The target is an archaeal HxlR-like helix-turn-helix protein, possibly one domain of a longer chain. Its site spans helices, strands and loops, and was approached by a 93-residue helical minibinder. All structures and outcomes here came from a prediction model, and real binding may differ.

Target sequence: MNNPSSCAAQDALSLVSKKWLLLALNSIAVYGTSRYNQLLERLSPISPKGLADVLKLMEDNGLIYKSRNKDSVGYAITSKGSDLDKAALPLLKWSRPFCKDEECSLAVEIDGQLSKSHISK

Starting binder: GSAELEKLLKKLIKFLEEKGASEAVLSKVTAIFMEAIDWVDILDEKRDSLEAEKAKDGKNAAKYQKEIDEVEKGMELIKKKMRELAAELKAAQ

Folding the sequences together gives this model.
Amino acid sequence: MNNPSSCAAQDALSLVSKKWLLLALNSIAVYGTSRYNQLLERLSPISPKGLADVLKLMEDNGLIYKSRNKDSVGYAITSKGSDLDKAALPLLKWSRPFCKDEECSLAVEIDGQLSKSHISK
Amino acid sequence: GSAELEKLLKKLIKFLEEKGASEAVLSKVTAIFMEAIDWVDILDEKRDSLEAEKAKDGKNAAKYQKEIDEVEKGMELIKKKMRELAAELKAAQ
């Protein structure tokens, strides 16, 4: 079945509008399993509580999970989270030319089909 | 692992919110607890790795057990300090 459960699809759509959630999800997709403090540094100026809230929300919605294996410890992306990240990436890339601000501190991975159209950091 | 600290943070944040704590206070408390949770998760993985090595190399079991004991001691110390901090913050309200 191409769609996740109906609950998961609704959660994915409702989460698109949340400022930090998609950016935090993309950070984990780009950098791999990430600890809280690594995410806090990457997503400045997110508040510590704001980050904890979005991480919990993503975990509750099955987009990430806590990994505790020898390869990495931290928040890792699920297949559902990866699908959402890929689905949202064109939106994030679309917005960058309208932000003329070199202070865009978030890394947006541009691997694949869209990487050559907006690489600016 | 870190489940105790995660539950404690959730309860503590809810308590502080009900008492009207500022966003700055909530964020500072969250940062302190999340760093402790990160460390407990790291130590917990180290303990699991040492248990696997101990099972694989029985002739060095006493050495691995000593290292396991030190990791468990460190995790418990972190948890104890965070329980004390939570109690102090609740008492200050």

## Variant 1: positions 30, 34 and 41

Together, p.Thr30Trp, p.Met34Trp and p.Asp41Tyr were predicted to be very harmful. Binder Thr30 had rested against target Pro48 and Lys49, Met34 against target Tyr36, and Asp41 had formed salt bridges with target Lys66 and Arg68. The variant could not be placed reliably, perhaps through added bulk, lost charge or both.

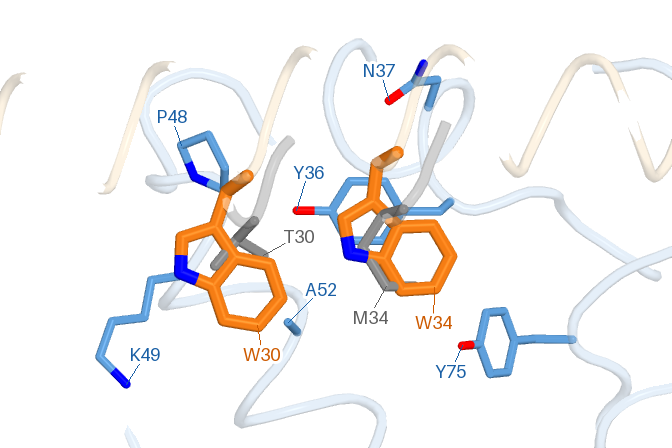
Substitutions p.Thr30Trp and p.Met34Trp near target Tyr36, Pro48 and Lys49, with old side chains gray, new ones orange and target residues blue. Only one of the repeated predictions is pictured each time, with dashes for its possible hydrogen bonds; the text counts only contacts that most of the models share.

## Variant 2: position 27

The substitution p.Ser27Asn was predicted to be helpful and entered the best design so far. Like serine, this second-helix asparagine touched target Pro48 and hydrogen-bonded to the backbone of target Lys49. The unchanged contacts did not explain the gain, though the amide may have offered better geometry.

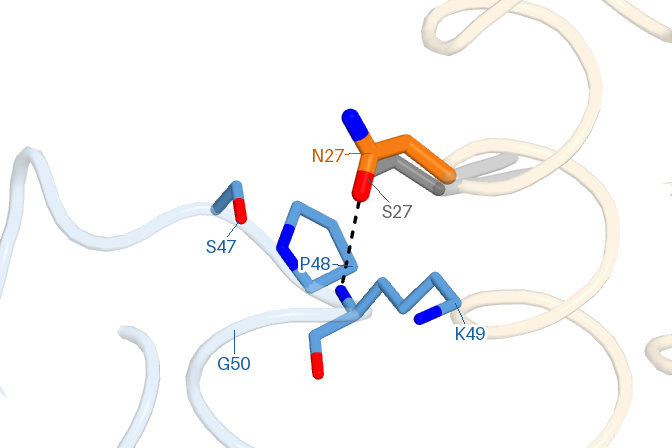
Substitution p.Ser27Asn beside target Pro48 and Lys49.

## Variant 3: position 27

For p.Asn27Leu, the prediction was severely harmful. No dependable complex emerged. Leucine is about the size of asparagine, but its side chain cannot hydrogen-bond, suggesting that the link to the target's Lys49 backbone mattered.

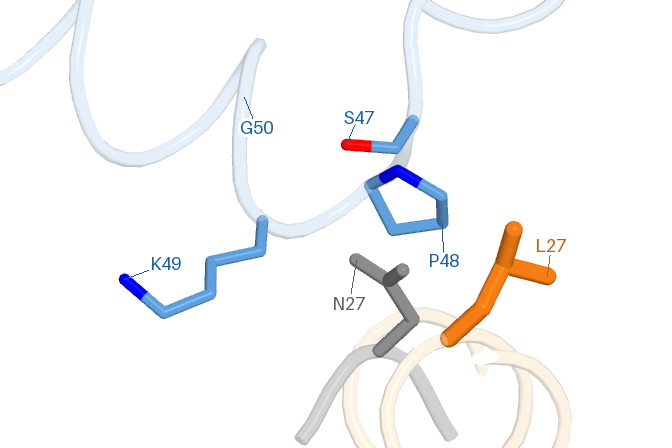
Substitution p.Asn27Leu beside target Pro48 and Lys49.

## Variant 4: positions 34, 42 and 44

Combining p.Met34Thr, p.Ile42Val and p.Asp44Glu was predicted to be very harmful. The original residues had met target Tyr36, Arg35 and Arg68, respectively, the last through a salt bridge. Shortening two packing side chains and lengthening the acid left the binder's position uncertain, with no single cause identifiable.

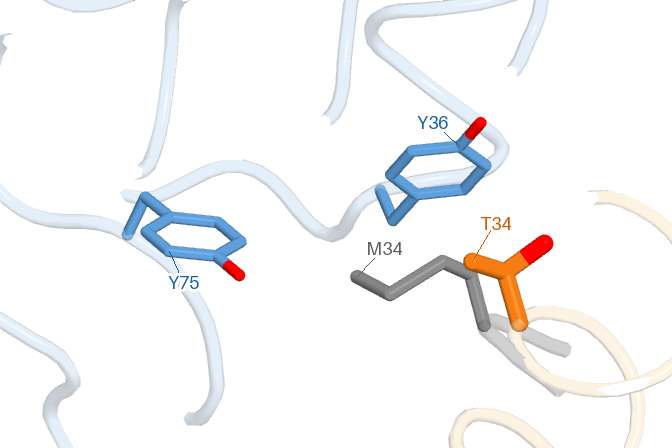
Substitution p.Met34Thr near target Tyr36 and Tyr75.

## Variant 5: positions 13, 34 and 45

The set p.Ile13Glu, p.Met34Trp and p.Glu45Tyr was predicted to be harmful. Binder Glu13 replaced packing on target Lys49 with a salt bridge, Trp34 reached target Ala52 as well as Tyr36, and Tyr45 retained the contacts with target Asn69, Lys70 and Val73. However, binder Leu26 left target Lys49, and binder Lys10 approached the similarly charged target Lys56. These costs may have outweighed the additions.

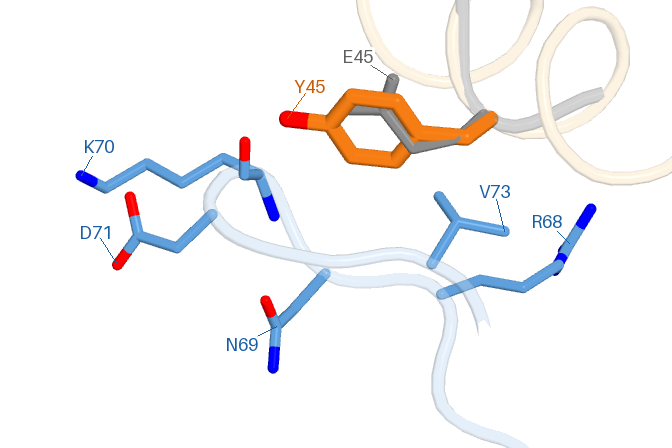
Substitution p.Glu45Tyr near target Asn69, Lys70 and Val73.

## Variant 6: positions 18, 30 and 70

With p.Glu18Ala, p.Thr30Ala and p.Glu70Lys, the predicted effect was harmful. Binder Ala30 still touched target Lys49 but no longer reached Pro48. Binder positions 18 and 70 had no consistent target contact before or after, so lost packing was a plausible cause, although the binder also became less acidic opposite a basic site.

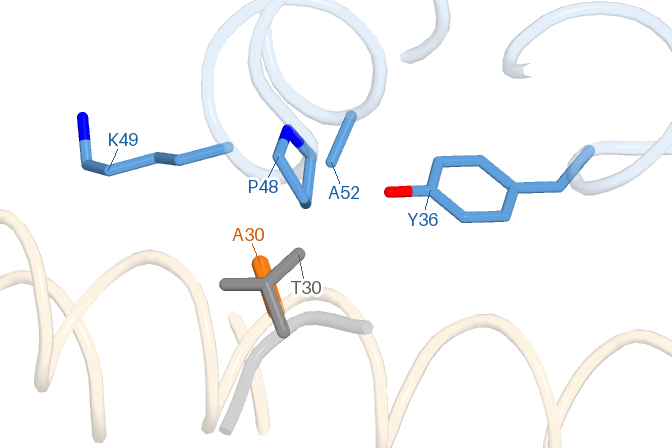
Substitution p.Thr30Ala near target Pro48 and Lys49.

## Variant 7: positions 27, 37 and 42

The model predicted p.Asn27Glu, p.Ile37Phe and p.Ile42Val to be strongly harmful together. No convincing arrangement remained. A longer, charged glutamate may have fitted poorly against the target's Lys49 backbone, but binder Ile37, which had grazed target Lys66, and Ile42, on target Arg35, changed too.

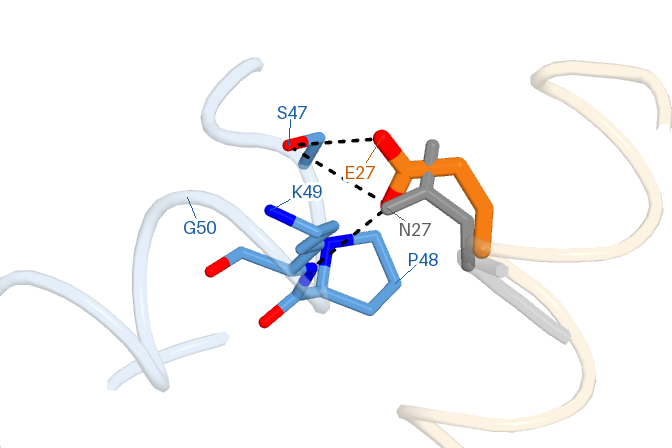
Substitution p.Asn27Glu beside target Pro48 and Lys49.

## Variant 8: positions 31, 51 and 52

Jointly, p.Ala31Phe, p.Glu51Lys and p.Ala52Glu were predicted to be helpful, and all were kept. Binder Ala31 had touched only target Pro48, whereas the phenyl ring also reached Leu40, covering a hydrophobic patch. Binder Glu52 brushed target Lys70, and position 51 stayed out of contact. The ring was the likeliest contributor, though it was not tested alone.

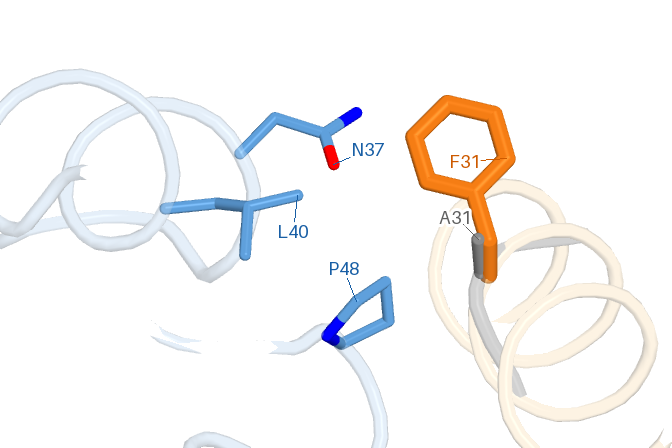
Substitution p.Ala31Phe near target Leu40 and Pro48.

## Variant 9: positions 35, 37 and 38

A variant carrying p.Glu35Leu, p.Ile37Pro and p.Asp38Gly was predicted to be very harmful. Binder Glu35 and Asp38 had hydrogen-bonded to target Asn37, through its side chain and backbone respectively. Both polar groups went, while proline and glycine probably destabilized the second helix. The model found no trustworthy complex.

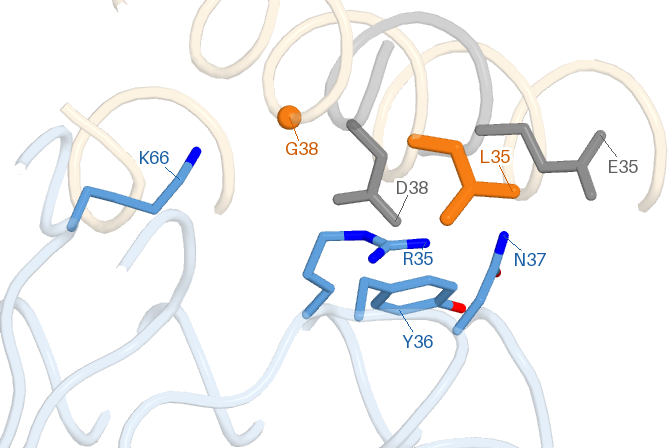
Substitutions p.Glu35Leu and p.Asp38Gly near target Arg35 and Asn37, with the variant laid onto the earlier design's pose.

## Variant 10: positions 10, 37 and 45

The combination of p.Lys10Glu, p.Ile37His and p.Glu45Leu was predicted to be helpful and was carried forward. Binder Glu10 brought an opposite charge just within reach of target Lys56, and His37 hydrogen-bonded to target Lys66. Leu45 lay against target Ser72 and Val73, leaving Asn69 and Lys70. Binder Glu6 also gained a hydrogen bond to target Tyr75, and Asp38 engaged target Arg35 and the Tyr36 backbone. Any of these could have contributed.

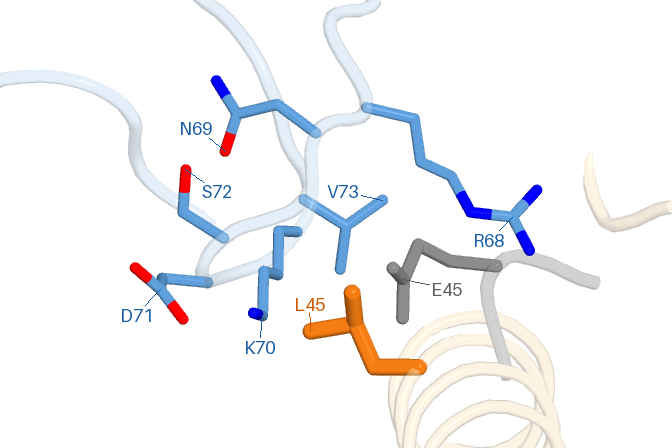
Substitution p.Glu45Leu near target Lys70, Ser72 and Val73.

## Variant 11: position 27

Alone, p.Asn27Phe was predicted to be highly harmful. The ring reached target Leu40 and Pro48, but the hydrogen bond to the Lys49 backbone vanished and the binder shifted. Binder Phe31 picked up target Asn37 and Glu41, while binder Glu17 and Leu26 lost target Lys49 and Glu6 lost target Tyr75. A small polar residue here apparently held the helices in register.

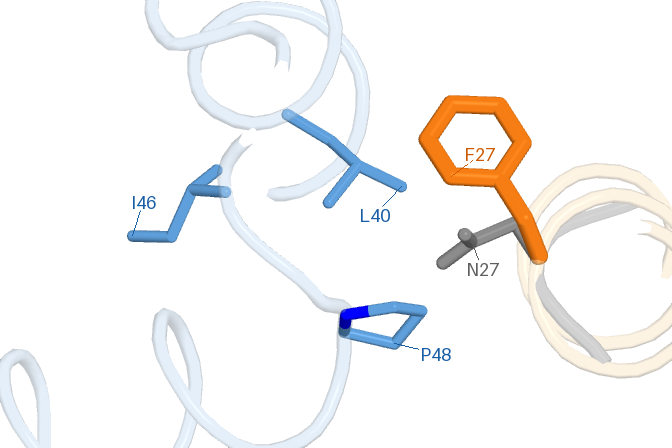
Substitution p.Asn27Phe near target Leu40 and Pro48, with the old binder laid onto the new pose.

## Variant 12: positions 10, 26 and 52

Introducing p.Glu10Lys, p.Leu26Gln and p.Glu52Tyr was predicted to be harmful. Binder Lys10 lay against target Lys56, pairing like charges, and Tyr52 gave up the salt bridge that glutamate had by then formed with target Lys70. Gln26 maintained leucine's contact with target Lys49. Poorer charge matching seemed the simplest explanation.

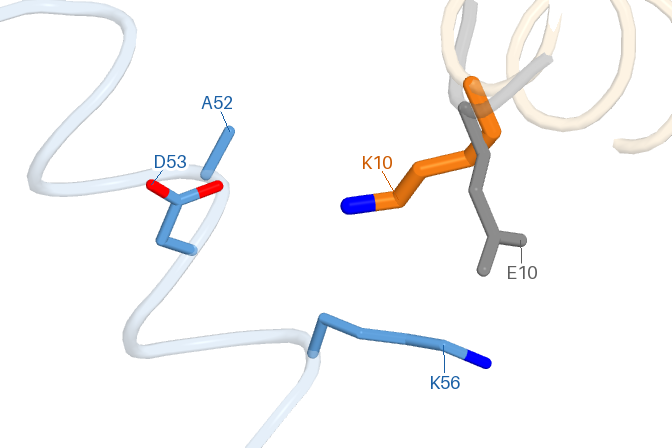
Substitution p.Glu10Lys near target Asp53 and Lys56.

## Variant 13: positions 13, 41 and 48

Taken together, p.Ile13Asp, p.Asp41Tyr and p.Asp48Tyr were predicted to be severely harmful. Binder Ile13 had leaned on target Lys49, Asp41 on target Val73, and Asp48 had paired with target Arg68. The binder could no longer be positioned reliably, possibly because bulky rings replaced small acids facing the target's basic strands.

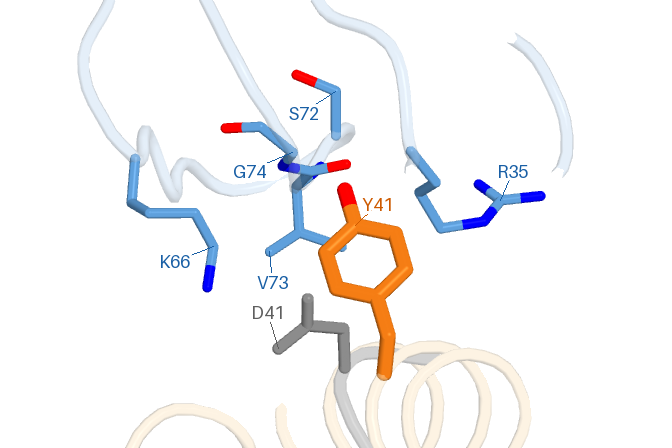
Substitution p.Asp41Tyr near target Lys66 and Val73, with the variant laid onto the earlier design's pose.

## Variant 14: positions 38, 42 and 52

The prediction for p.Asp38Arg, p.Ile42Met and p.Glu52Leu was very harmful. Binder Asp38 had nestled against target Arg35, Tyr36 and Asn37, hydrogen-bonding to the backbone of the latter two, with Ile42 also on Arg35. Arginine there would plausibly repel Arg35, and Leu52 could not keep the salt bridge to target Lys70. No credible complex resulted.

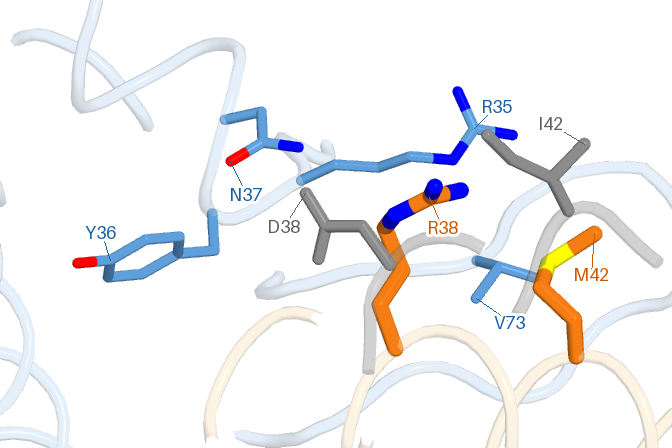
Substitutions p.Asp38Arg and p.Ile42Met near target Arg35, Tyr36 and Asn37.

## Variant 15: positions 9, 37 and 49

As a group, p.Leu9Tyr, p.His37Ile and p.Ser49Asn were predicted to be helpful and were retained. Two previously unengaged binder positions joined the interface: Tyr9 settled on target Ala52, and Asn49 hydrogen-bonded to the target's Lys70 backbone. Restored Ile37 merely grazed target Lys66, binder Glu6 lost target Tyr75, Leu26 lost target Lys49, and binder Lys56 neared target Lys70. The new contacts presumably outweighed these costs.

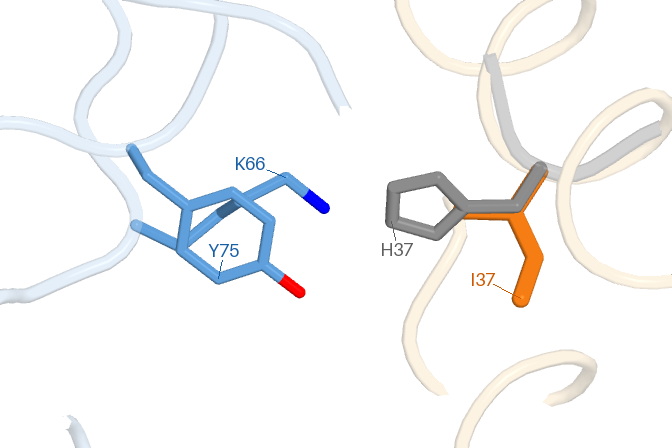
Substitution p.His37Ile near target Lys66 and Tyr75.

## Variant 16: positions 31, 34 and 38

The trio p.Phe31Leu, p.Met34Leu and p.Asp38Asn was predicted to be harmful. Binder Leu31 kept target Pro48 but fell short of Leu40, while Leu34 stayed on target Tyr36. Asn38 lost aspartate's hydrogen bonds to target Asn37 and only skimmed Arg35, which binder Ile42 also left. Both the smaller hydrophobe and the missing charge may have mattered.

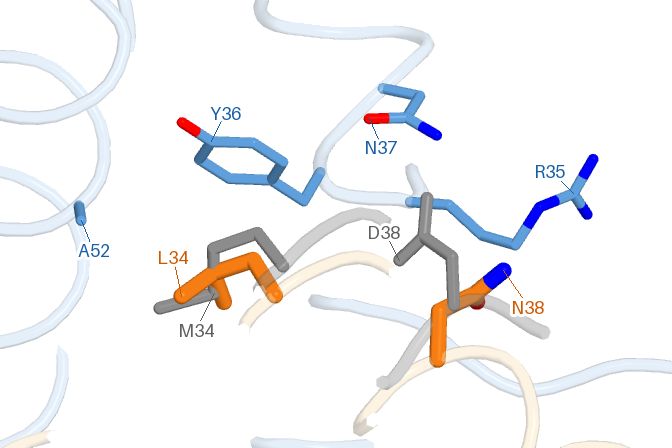
Substitutions p.Asp38Asn and p.Met34Leu near target Arg35, Tyr36 and Asn37.

## What the target wants

Variant 15 was the best overall, predicted to be far better than the start, with a confidently modelled interface. It carried p.Leu9Tyr, p.Lys10Glu, p.Ser27Asn, p.Ala31Phe, p.Glu45Leu, p.Ser49Asn, p.Glu51Lys and p.Ala52Glu.

Final binder: GSAELEKLYEKLIKFLEEKGASEAVLNKVTFIFMEAIDWVDILDLKRDNLKEEKAKDGKNAAKYQKEIDEVEKGMELIKKKMRELAAELKAAQ

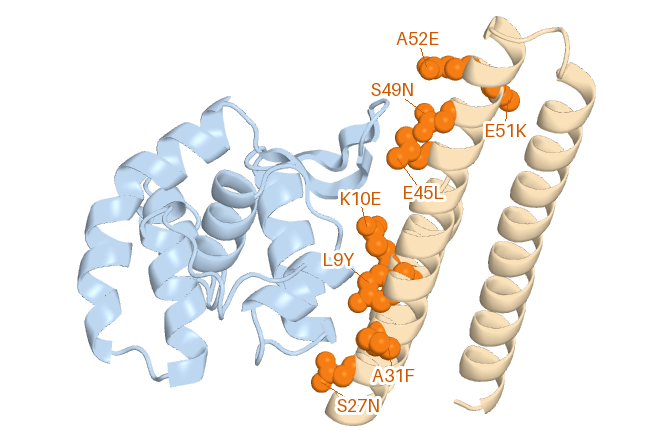
The final complex, with the target pale blue, the binder pale orange and side chains that differ from the start as orange spheres.

The predictions favored a small, neutral hydrogen-bonding residue at binder position 27, preferably asparagine, against the target's Lys49 backbone. This was the only position tested in isolation.

The favored packing placed binder Thr30 and Phe31 over the target's Pro48 patch, Met34 on Tyr36, Ile42 on Arg35, Tyr9 on Ala52 and Ile13 on Lys49, with Leu45 and Asn49 at the Lys70 loop. Acids matched the basic surface: binder Glu6 and Asp41 with target Lys66, Glu10 with Lys56, Glu17 with Lys49, Asp44 with Arg68, and Asp38 with Arg35 and Asn37.

The predictions argued against leucine or phenylalanine at binder position 27 and, less directly, against losing Asp38 or Asp41, shrinking positions 30 or 31, facing target lysines with positive charge, or putting proline and glycine into the second helix.